# Designing a minibinder against TabA

The binding site on the toxin-antitoxin biofilm protein TabA poses a mixed chemical problem. Its strands and loops place hydrophobic side chains among charges of both signs and exposed backbone, so a binder must cover greasy patches while giving buried polar groups a partner.

Target sequence: MILDTLSNAAKYAGLKVGISEAFGFLDQPGLADLEDGKYEILGDRVFALVQRRSGRKIEGALLEGHRRYIDIQYVISGEESMGWSPREGLASSVEYNQEKDLEFFEGEPESIVRVPPTGFAVFLPSDAHLPLIGSGPIHKVVVKVAVG

Starting minibinder, 93 residues: GKKVKKVSKEEANKKVEEIVKEFEPKFNDKRKKVLYEILSFFYKNIGKYTELVKFMRKVLRTGIKALSKHGVDYEDFQGDLASIFRKLKDIVS

Co-folded model of the target and the binder:
């Protein structure tokens, strides 16, 4: 996983085709004024989900994973922490749903990190994550970047 | 860790009915089916676990599986799922 701030994002542009476009979307003026929903950046290869959600306690969620997309989880405002574990060795809890690109795992996160406003975490298919840990409102953007 | 609080069948049923009254009116048929699976699992298994975290994790897993089973999007329902989970945990905490 990667944990950094948007001001440092340029050094990750070579990680995967589409990453630069993802950070360009996050760096746009008026990002915080966008309505919730899906925004296509490069068709279905790179798209953003703008979200306003309530935080939850860690025990109220399972570690989750994606196989077809990289997640860039960017915090606009609020107090969000995210759980992380390496995917390797995790037991399946809810099997992979191909339509949603989503699966869930048993176990507790190995690490919990706070992602501050203007901060982001990058989760690869080798990373399991547990987002939205917090006690108040969270305004965030999840950018999906296809691995294939 | 914390233990599952012992609750009579009568008390559990009353609390479950309060949850149904709160959520059912705002749910479509698919979301109602998810709600009923969560509540049915909770009610049937309340006396089978001593570890609170272990029991509530099973409740959560059941809810997430029910979403996929009934074609309800996890991202759209996760707020209600968290609320239902918290209310059920309060019954046995």
């Amino acid at each position: 996983m990667i944990l950094d701030t948007l001001s440092n994002a340029a050094k990750y542009a070579g990680l995967k085709v589409g990453i630069s476009e993802a950070f360009g979307f996050l760096d746009q003026p008026g990002l915080a004024d966008l309505e919730d929903g899906k925004y296509e950046i490069l068709g279905d290869r790179v798209f953003a989900l703008v979200q306003r959600r309530s935080g939850r306690k860690i025990e109220g969620a399972l570690l989750e994973g994606h196989r077809r997309y990289i997640d860039i989880q960017y915090v606009i405002s609020g107090e969000e922490s995210m759980g992380w574990s390496p995917r390797e060795g995790l037991a399946s809890s809810v099997e992979y749903n191909q339509e949603k690109d989503l699966e869930f795992f048993e176990g507790e996160p190995e690490s919990i990190v706070r992602v501050p406003p203007t901060g982001f975490a990058v989760f690869l298919p080798s990373d399991a994550h547990l987002p939205l840990i917090g006690s108040g409102p969270i305004h965030k953007v999840v950018v999906k970047v296809a691995v294939g | 860790g914390k233990k599952v609080k012992k609750v009579s069948k009568e008390e559990a049923n009353k609390k479950v009915e309060e949850i149904v009254k709160e959520f059912e009116p705002k749910f479509n048929d698919k979301r109602k089916k998810v709600l009923y699976e969560i509540l049915s699992f909770f009610y049937k298994n309340i006396g089978k676990y001593t570890e609170l975290v272990k029991f509530m994790r099973k409740v959560l897993r059941t809810g997430i599986k029910a979403l996929s089973k009934h074609g309800v999007d996890y991202e759209d329902f996760q707020g209600d799922l968290a609320s239902i989970f918290r209310k059920l945990k309060d019954i046995v905490s």

The binder meets TabA mainly through helices 3 and 4. Nothing here is measured: structures and effects on binding alike are computed predictions. Each step mutates the current lead, the best design up to that point.

## Step 1: Leu60 to Met

What does an unbranched side chain do at this helix 3 position?

Result: The mutation is predicted to be damaging and is dropped. Leu60 rests against TabA's Gly60, Ala61 and Leu62, whereas methionine misses Ala61. Branched leucine probably fits this loop more closely.

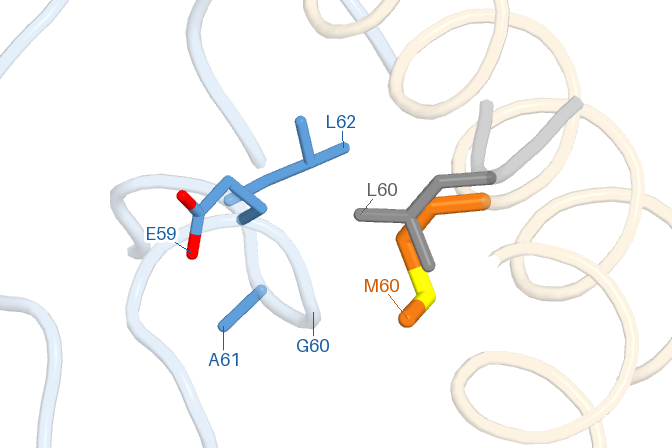
Leu60 to Met beside TabA's Gly60, Ala61 and Leu62, with the old side chain gray, the new one orange and target residues blue. In every panel, a dashed line is a polar contact in that particular model; the description keeps to bonds found in a majority of the models.

## Step 2: Ala82 to Phe

How does helix 4 fare with a ring added to a methyl group?

Result: Predicted to be strongly beneficial, this variant becomes the current lead. Alanine has no lasting contact, while phenylalanine reaches TabA's Arg56 and Leu132, plausibly filling empty space. Elsewhere, binder Val53 meets target Glu59 and binder Arg57 gains a hydrogen bond to the target's Ala61 backbone, although some contacts go, including binder Tyr74's bond to target Arg56.

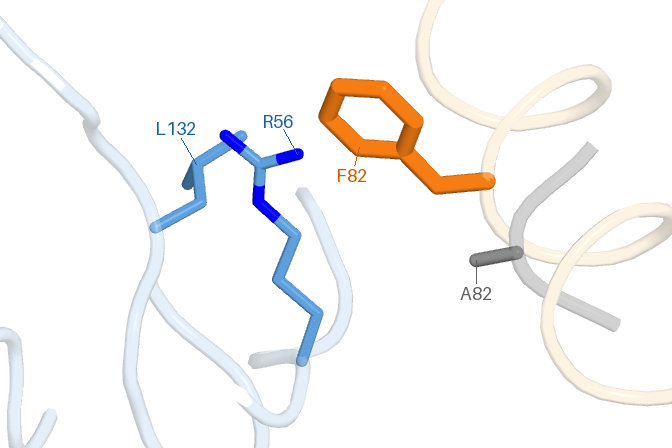
Ala82 to Phe beside TabA's Arg56 and Leu132.

## Step 3: Ile64 to Glu, Ser68 to Asn, Phe82 to Leu

What if helix 3 takes an acid and an amide while helix 4 takes a leucine?

Result: The combination is predicted to be severely deleterious. In the current lead, Ile64 covers TabA's Val94 and Phe104, and Ser68 hydrogen-bonds to TabA's Asn97. The variant has no reliable placement. A charge against that hydrophobic patch may be costly, but the three effects cannot be separated.

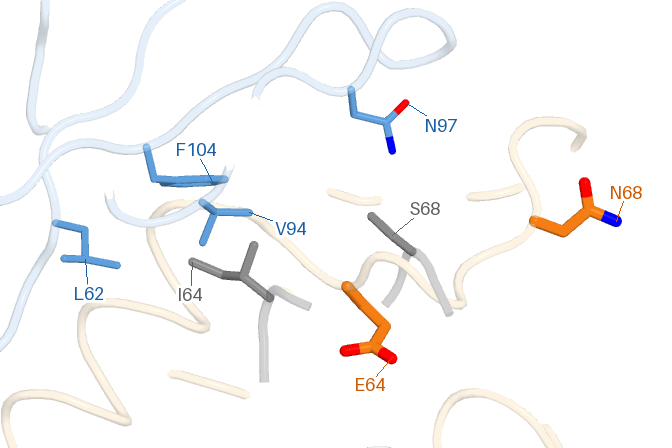
Ile64 to Glu and Ser68 to Asn, overlaid on the earlier pose, near TabA's Val94, Asn97 and Phe104.

## Step 4: Arg57 to Thr, Tyr74 to Trp, Phe82 to Trp

What follows from threonine on helix 3 and two tryptophans on helix 4?

Result: Together they are predicted to be highly damaging, leaving the binding mode uncertain. Arg57 normally forms a salt bridge with TabA's Glu108, while Tyr74 hydrogen-bonds to TabA's Glu64. Either the lost charge or the bulkier rings could contribute.

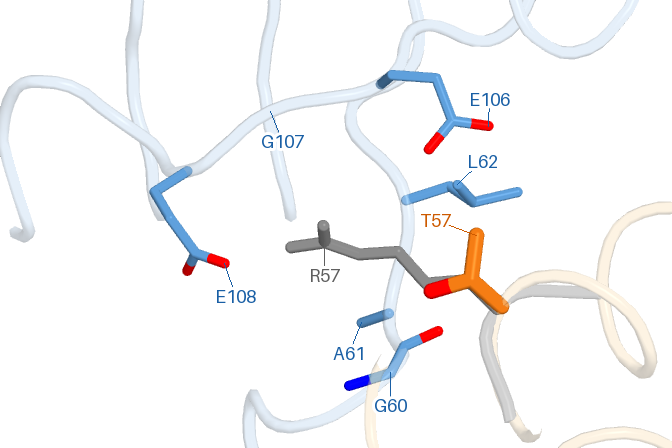
Arg57 to Thr, overlaid on the earlier pose, near TabA's Ala61, Gly107 and Glu108.

## Step 5: Ile64 to Tyr, Lys65 to Leu, Gln78 to Met

How do a ring and two nonpolar side chains suit helices 3 and 4?

Result: This set is predicted to be strongly deleterious, and no convincing complex emerges. Lys65 originally touches TabA's Val94, and Gln78 hydrogen-bonds to TabA's Arg53. Methionine is poorly suited to that bond, and tyrosine might crowd the patch that Ile64 covers, but neither is tested alone.

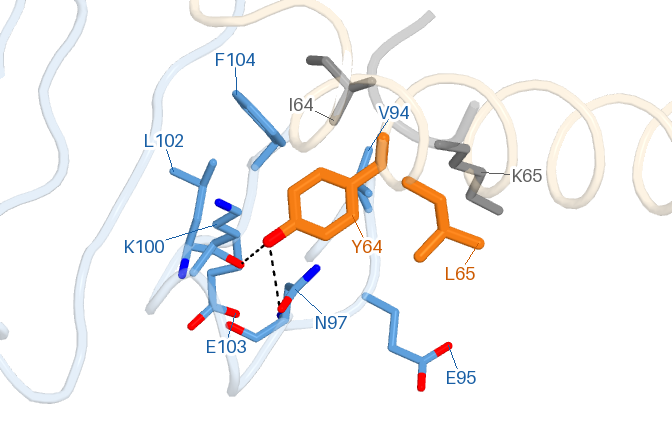
Ile64 to Tyr and Lys65 to Leu near TabA's Val94, Leu102 and Phe104.

## Step 6: Arg57 to Asn

What happens when a short amide replaces this helix 3 arginine?

Result: Asparagine is predicted to be severely damaging, with no dependable docking. Arginine lies along TabA's Gly60 and Leu62, hydrogen-bonds to the backbone of its Ala61 and Gly107, and pairs with its Glu108. Asparagine is uncharged and probably too short to span both loops.

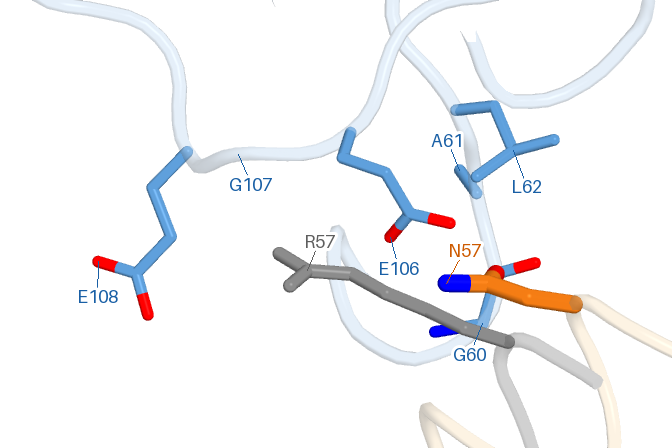
Arg57 to Asn near TabA's Ala61, Gly107 and Glu108.

## Step 7: Arg57 to Ile

How does a hydrophobic residue fare in the same place?

Result: It is predicted to be highly deleterious, and the variant cannot be placed reliably. Isoleucine's side chain offers neither the hydrogen bonds nor the salt bridge. With step 6, this suggests a need for length and positive charge.

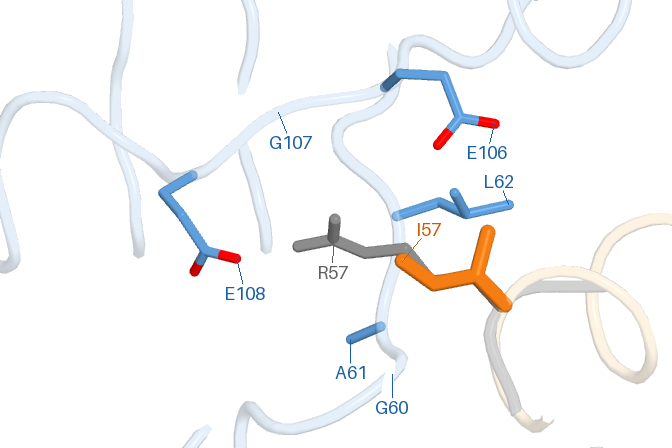
Arg57 to Ile, overlaid on the earlier pose, near TabA's Leu62, Gly107 and Glu108.

## Step 8: Arg86 to Asp

What does reversing a charge on helix 4 do?

Result: The reversal is predicted to be advantageous and joins Phe82 in the current lead. Arginine has no stable partner, but aspartate sits against TabA's Arg56 and hydrogen-bonds to its Lys57 backbone. Binder Lys89 and Asp90 also engage that lysine, though binder Arg57 loses its bond to target Ala61. An acid likely suits this positively charged loop.

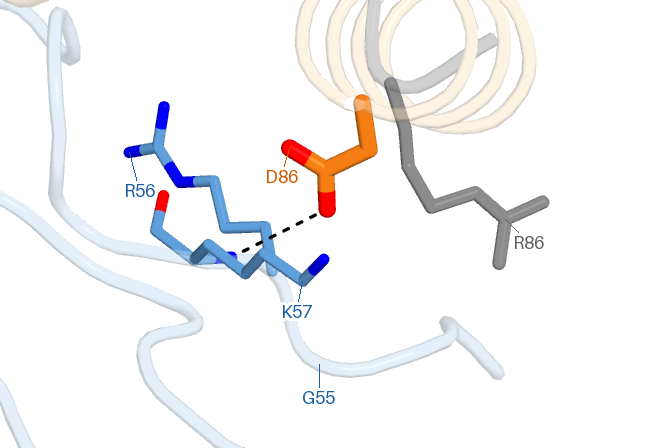
Arg86 to Asp beside TabA's Gly55, Arg56 and Lys57.

## Step 9: Arg57 to Tyr, Leu60 to Ile, Ile64 to Met

What comes of changing three successive turns of helix 3?

Result: The trio is predicted to be very damaging and yields no trustworthy pose. The original residues contact TabA's Glu108, Leu62 and Phe104, respectively, among others. Losing arginine could be enough, judging from steps 6 and 7, so the other two mutations remain unresolved.

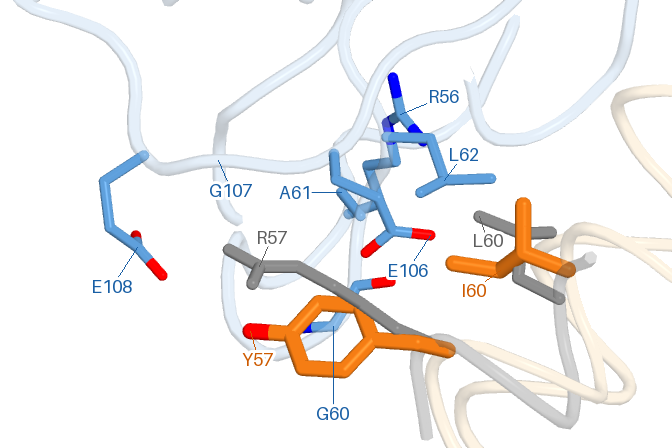
Arg57 to Tyr and Leu60 to Ile, overlaid on the earlier pose, near TabA's Ala61, Leu62 and Glu108.

## Step 10: Tyr74 to Gln

How does an amide compare with a phenol ring on helix 4?

Result: Glutamine is predicted to be strongly deleterious. Tyrosine lies against TabA's Leu102 and Phe104 and hydrogen-bonds to its Glu64. Glutamine loses the bond and only grazes the hydrophobic pair, suggesting that this spot favors a broad ring with a polar tip.

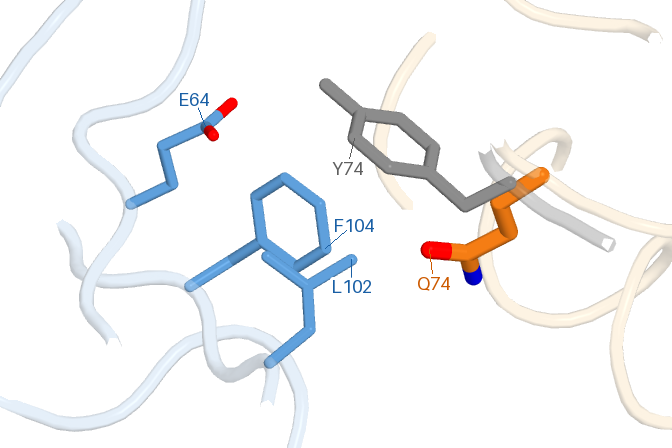
Tyr74 to Gln beside TabA's Glu64, Leu102 and Phe104.

## Step 11: Asp86 to Tyr

What if this helix 4 acid becomes aromatic?

Result: The swap is predicted to be highly damaging. Tyrosine keeps aspartate's contact with TabA's Arg56 and the bond to its Lys57 backbone. However, binder Phe82 leaves target Leu132, and binder Lys89 trades its bonds to the target backbone for a salt bridge with TabA's Glu59. Lost charge and disturbed neighbors may both matter.

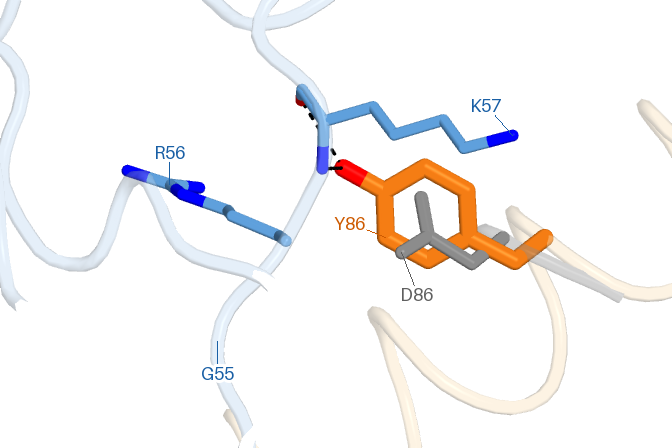
Asp86 to Tyr beside TabA's Gly55, Arg56 and Lys57.

## Step 12: Ser68 to Tyr, Phe85 to His, Lys89 to Leu

How do these mutations late in helices 3 and 4 combine?

Result: They are predicted to be beneficial, and all three enter the current lead. Tyr68 leans on TabA's Asn97, replacing a hydrogen bond, and His85 retains the contact with TabA's Gly60. Leu89 nestles against TabA's Lys57 and Glu59, where lysine bonds to their backbone. Closer packing may explain the gain, but no single mutation can be credited.

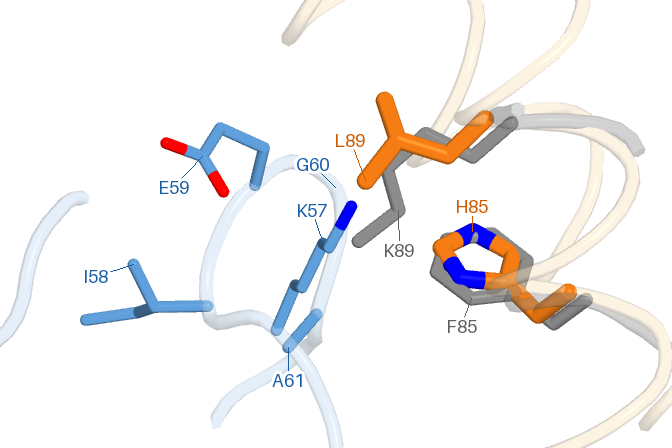
Lys89 to Leu and Phe85 to His near TabA's Lys57, Glu59 and Gly60.

## Step 13: Leu60 to Val, Glu75 to Trp, Phe82 to Pro

What do valine on helix 3 and tryptophan and proline on helix 4 bring?

Result: This variant is predicted to be severely deleterious. Position 60 loses target Ala61, position 75 its hydrogen bond to target Gln51, and position 82 target Leu132. Proline may also distort helix 4, which would fit the contacts lost by binder Gln78 and His85.

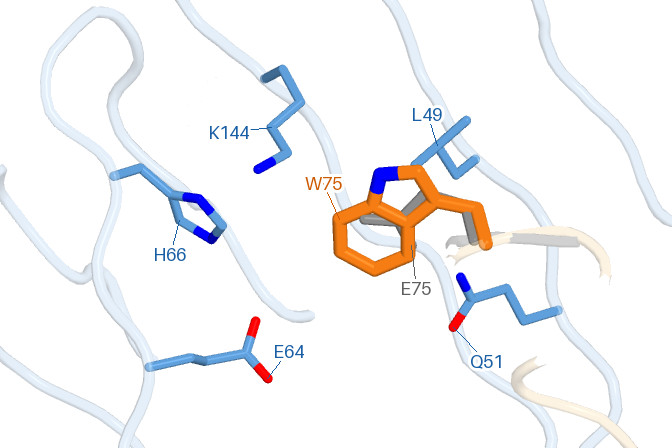
Glu75 to Trp near TabA's Leu49, Gln51 and Glu64.

## Step 14: Phe82 to Asn

What happens when this helix 4 ring becomes a small polar group?

Result: The mutation is predicted to be neutral, so phenylalanine stays. Asparagine gives up TabA's Leu132 but still touches its Arg56 and adds a hydrogen bond there, which may compensate.

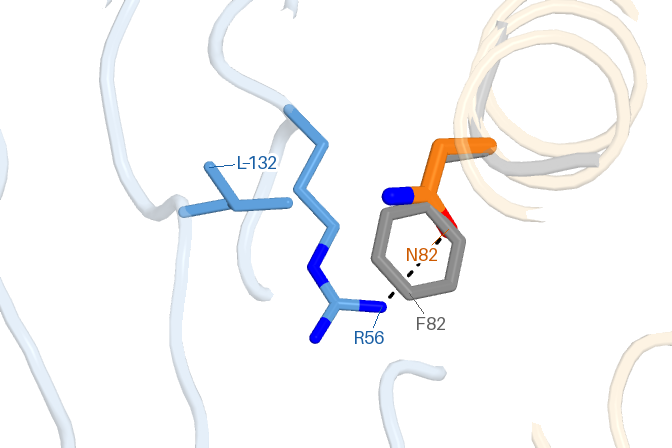
Phe82 to Asn beside TabA's Arg56 and Leu132.

## Step 15: Asp73 to Glu

How does a longer acid fare in the loop before helix 4?

Result: Glutamate is predicted to be tolerated, without gain, and is not kept. Both acids pair with TabA's Lys100, so charge seems to matter more than length. Binder Glu75 loses its bond to target Gln51 at no evident net cost.

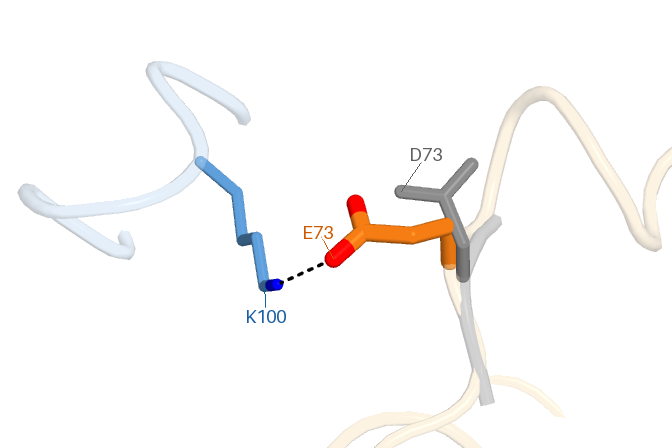
Asp73 to Glu beside TabA's Lys100.

## Step 16: Gly79 to Ala

What does an extra methyl group do within helix 4?

Result: It is predicted to be neutral, and the current lead stands. Either residue only brushes TabA's Arg53, probably too lightly to matter.

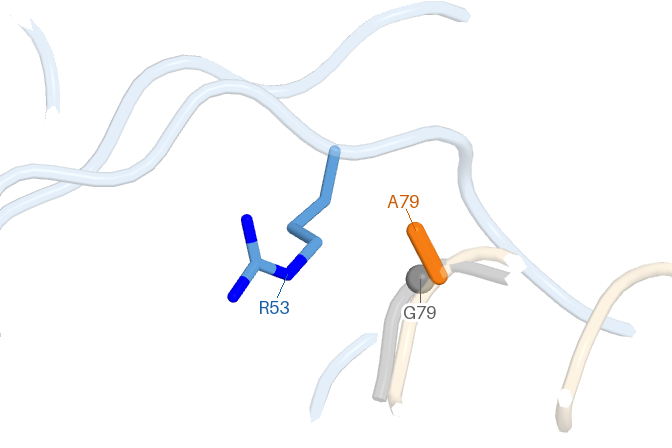
Gly79 to Ala beside TabA's Arg53.

## Step 17: Leu89 to Phe

How does a larger hydrophobe fit near the end of helix 4?

Result: Phenylalanine is predicted to be tolerated but no better, so leucine remains. Both rest on TabA's Lys57 and Glu59, and the ring finds no further partner.

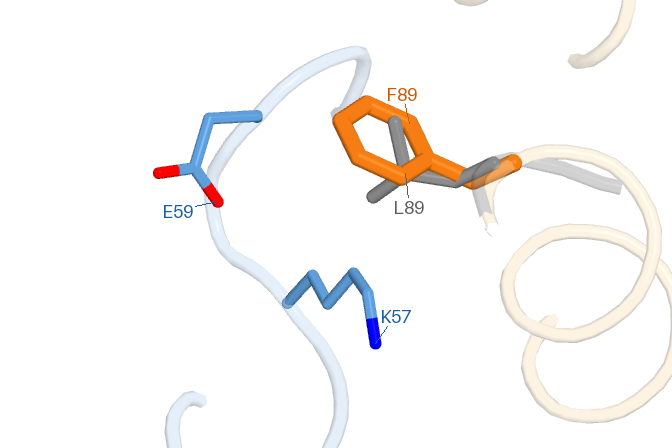
Leu89 to Phe beside TabA's Lys57 and Glu59.

## The best design

The step 12 variant ranks highest, with a confidently modelled interface and predicted binding far better than the start's. It carries Ser68 to Tyr, Ala82 to Phe, Phe85 to His, Arg86 to Asp and Lys89 to Leu.

Final sequence: GKKVKKVSKEEANKKVEEIVKEFEPKFNDKRKKVLYEILSFFYKNIGKYTELVKFMRKVLRTGIKALYKHGVDYEDFQGDLFSIHDKLLDIVS

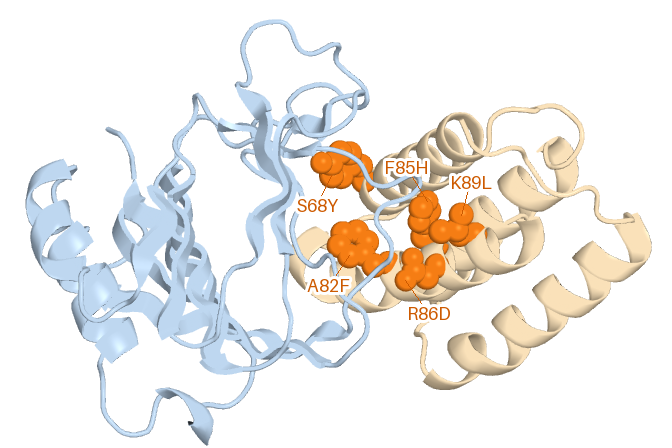
The final complex, with TabA pale blue, the binder pale orange and side chains that differ from the start as orange spheres.

## What TabA wants from a binder

On helix 3, the predictions favor arginine at 57 to span two target loops and pair with TabA's Glu108, and leucine at 60 against its Ala61 and Leu62. Binder Ile64 covers target Val94 and Phe104, though it is never varied alone.

On helix 4, they favor tyrosine at 74 for both packing and hydrogen bonding, a residue at 82 that engages TabA's Arg56 (phenylalanine or, in the final setting, asparagine), and a small acid at 86 beside the target's basic loop. Binder Tyr68, His85 and Leu89 are favored as a group. There is latitude for either acid at 73, glycine or alanine at 79, and leucine or phenylalanine at 89.

The predictions argue against shorter, uncharged residues at binder position 57, methionine at 60, glutamine at 74, alanine at 82, and arginine or tyrosine at 86.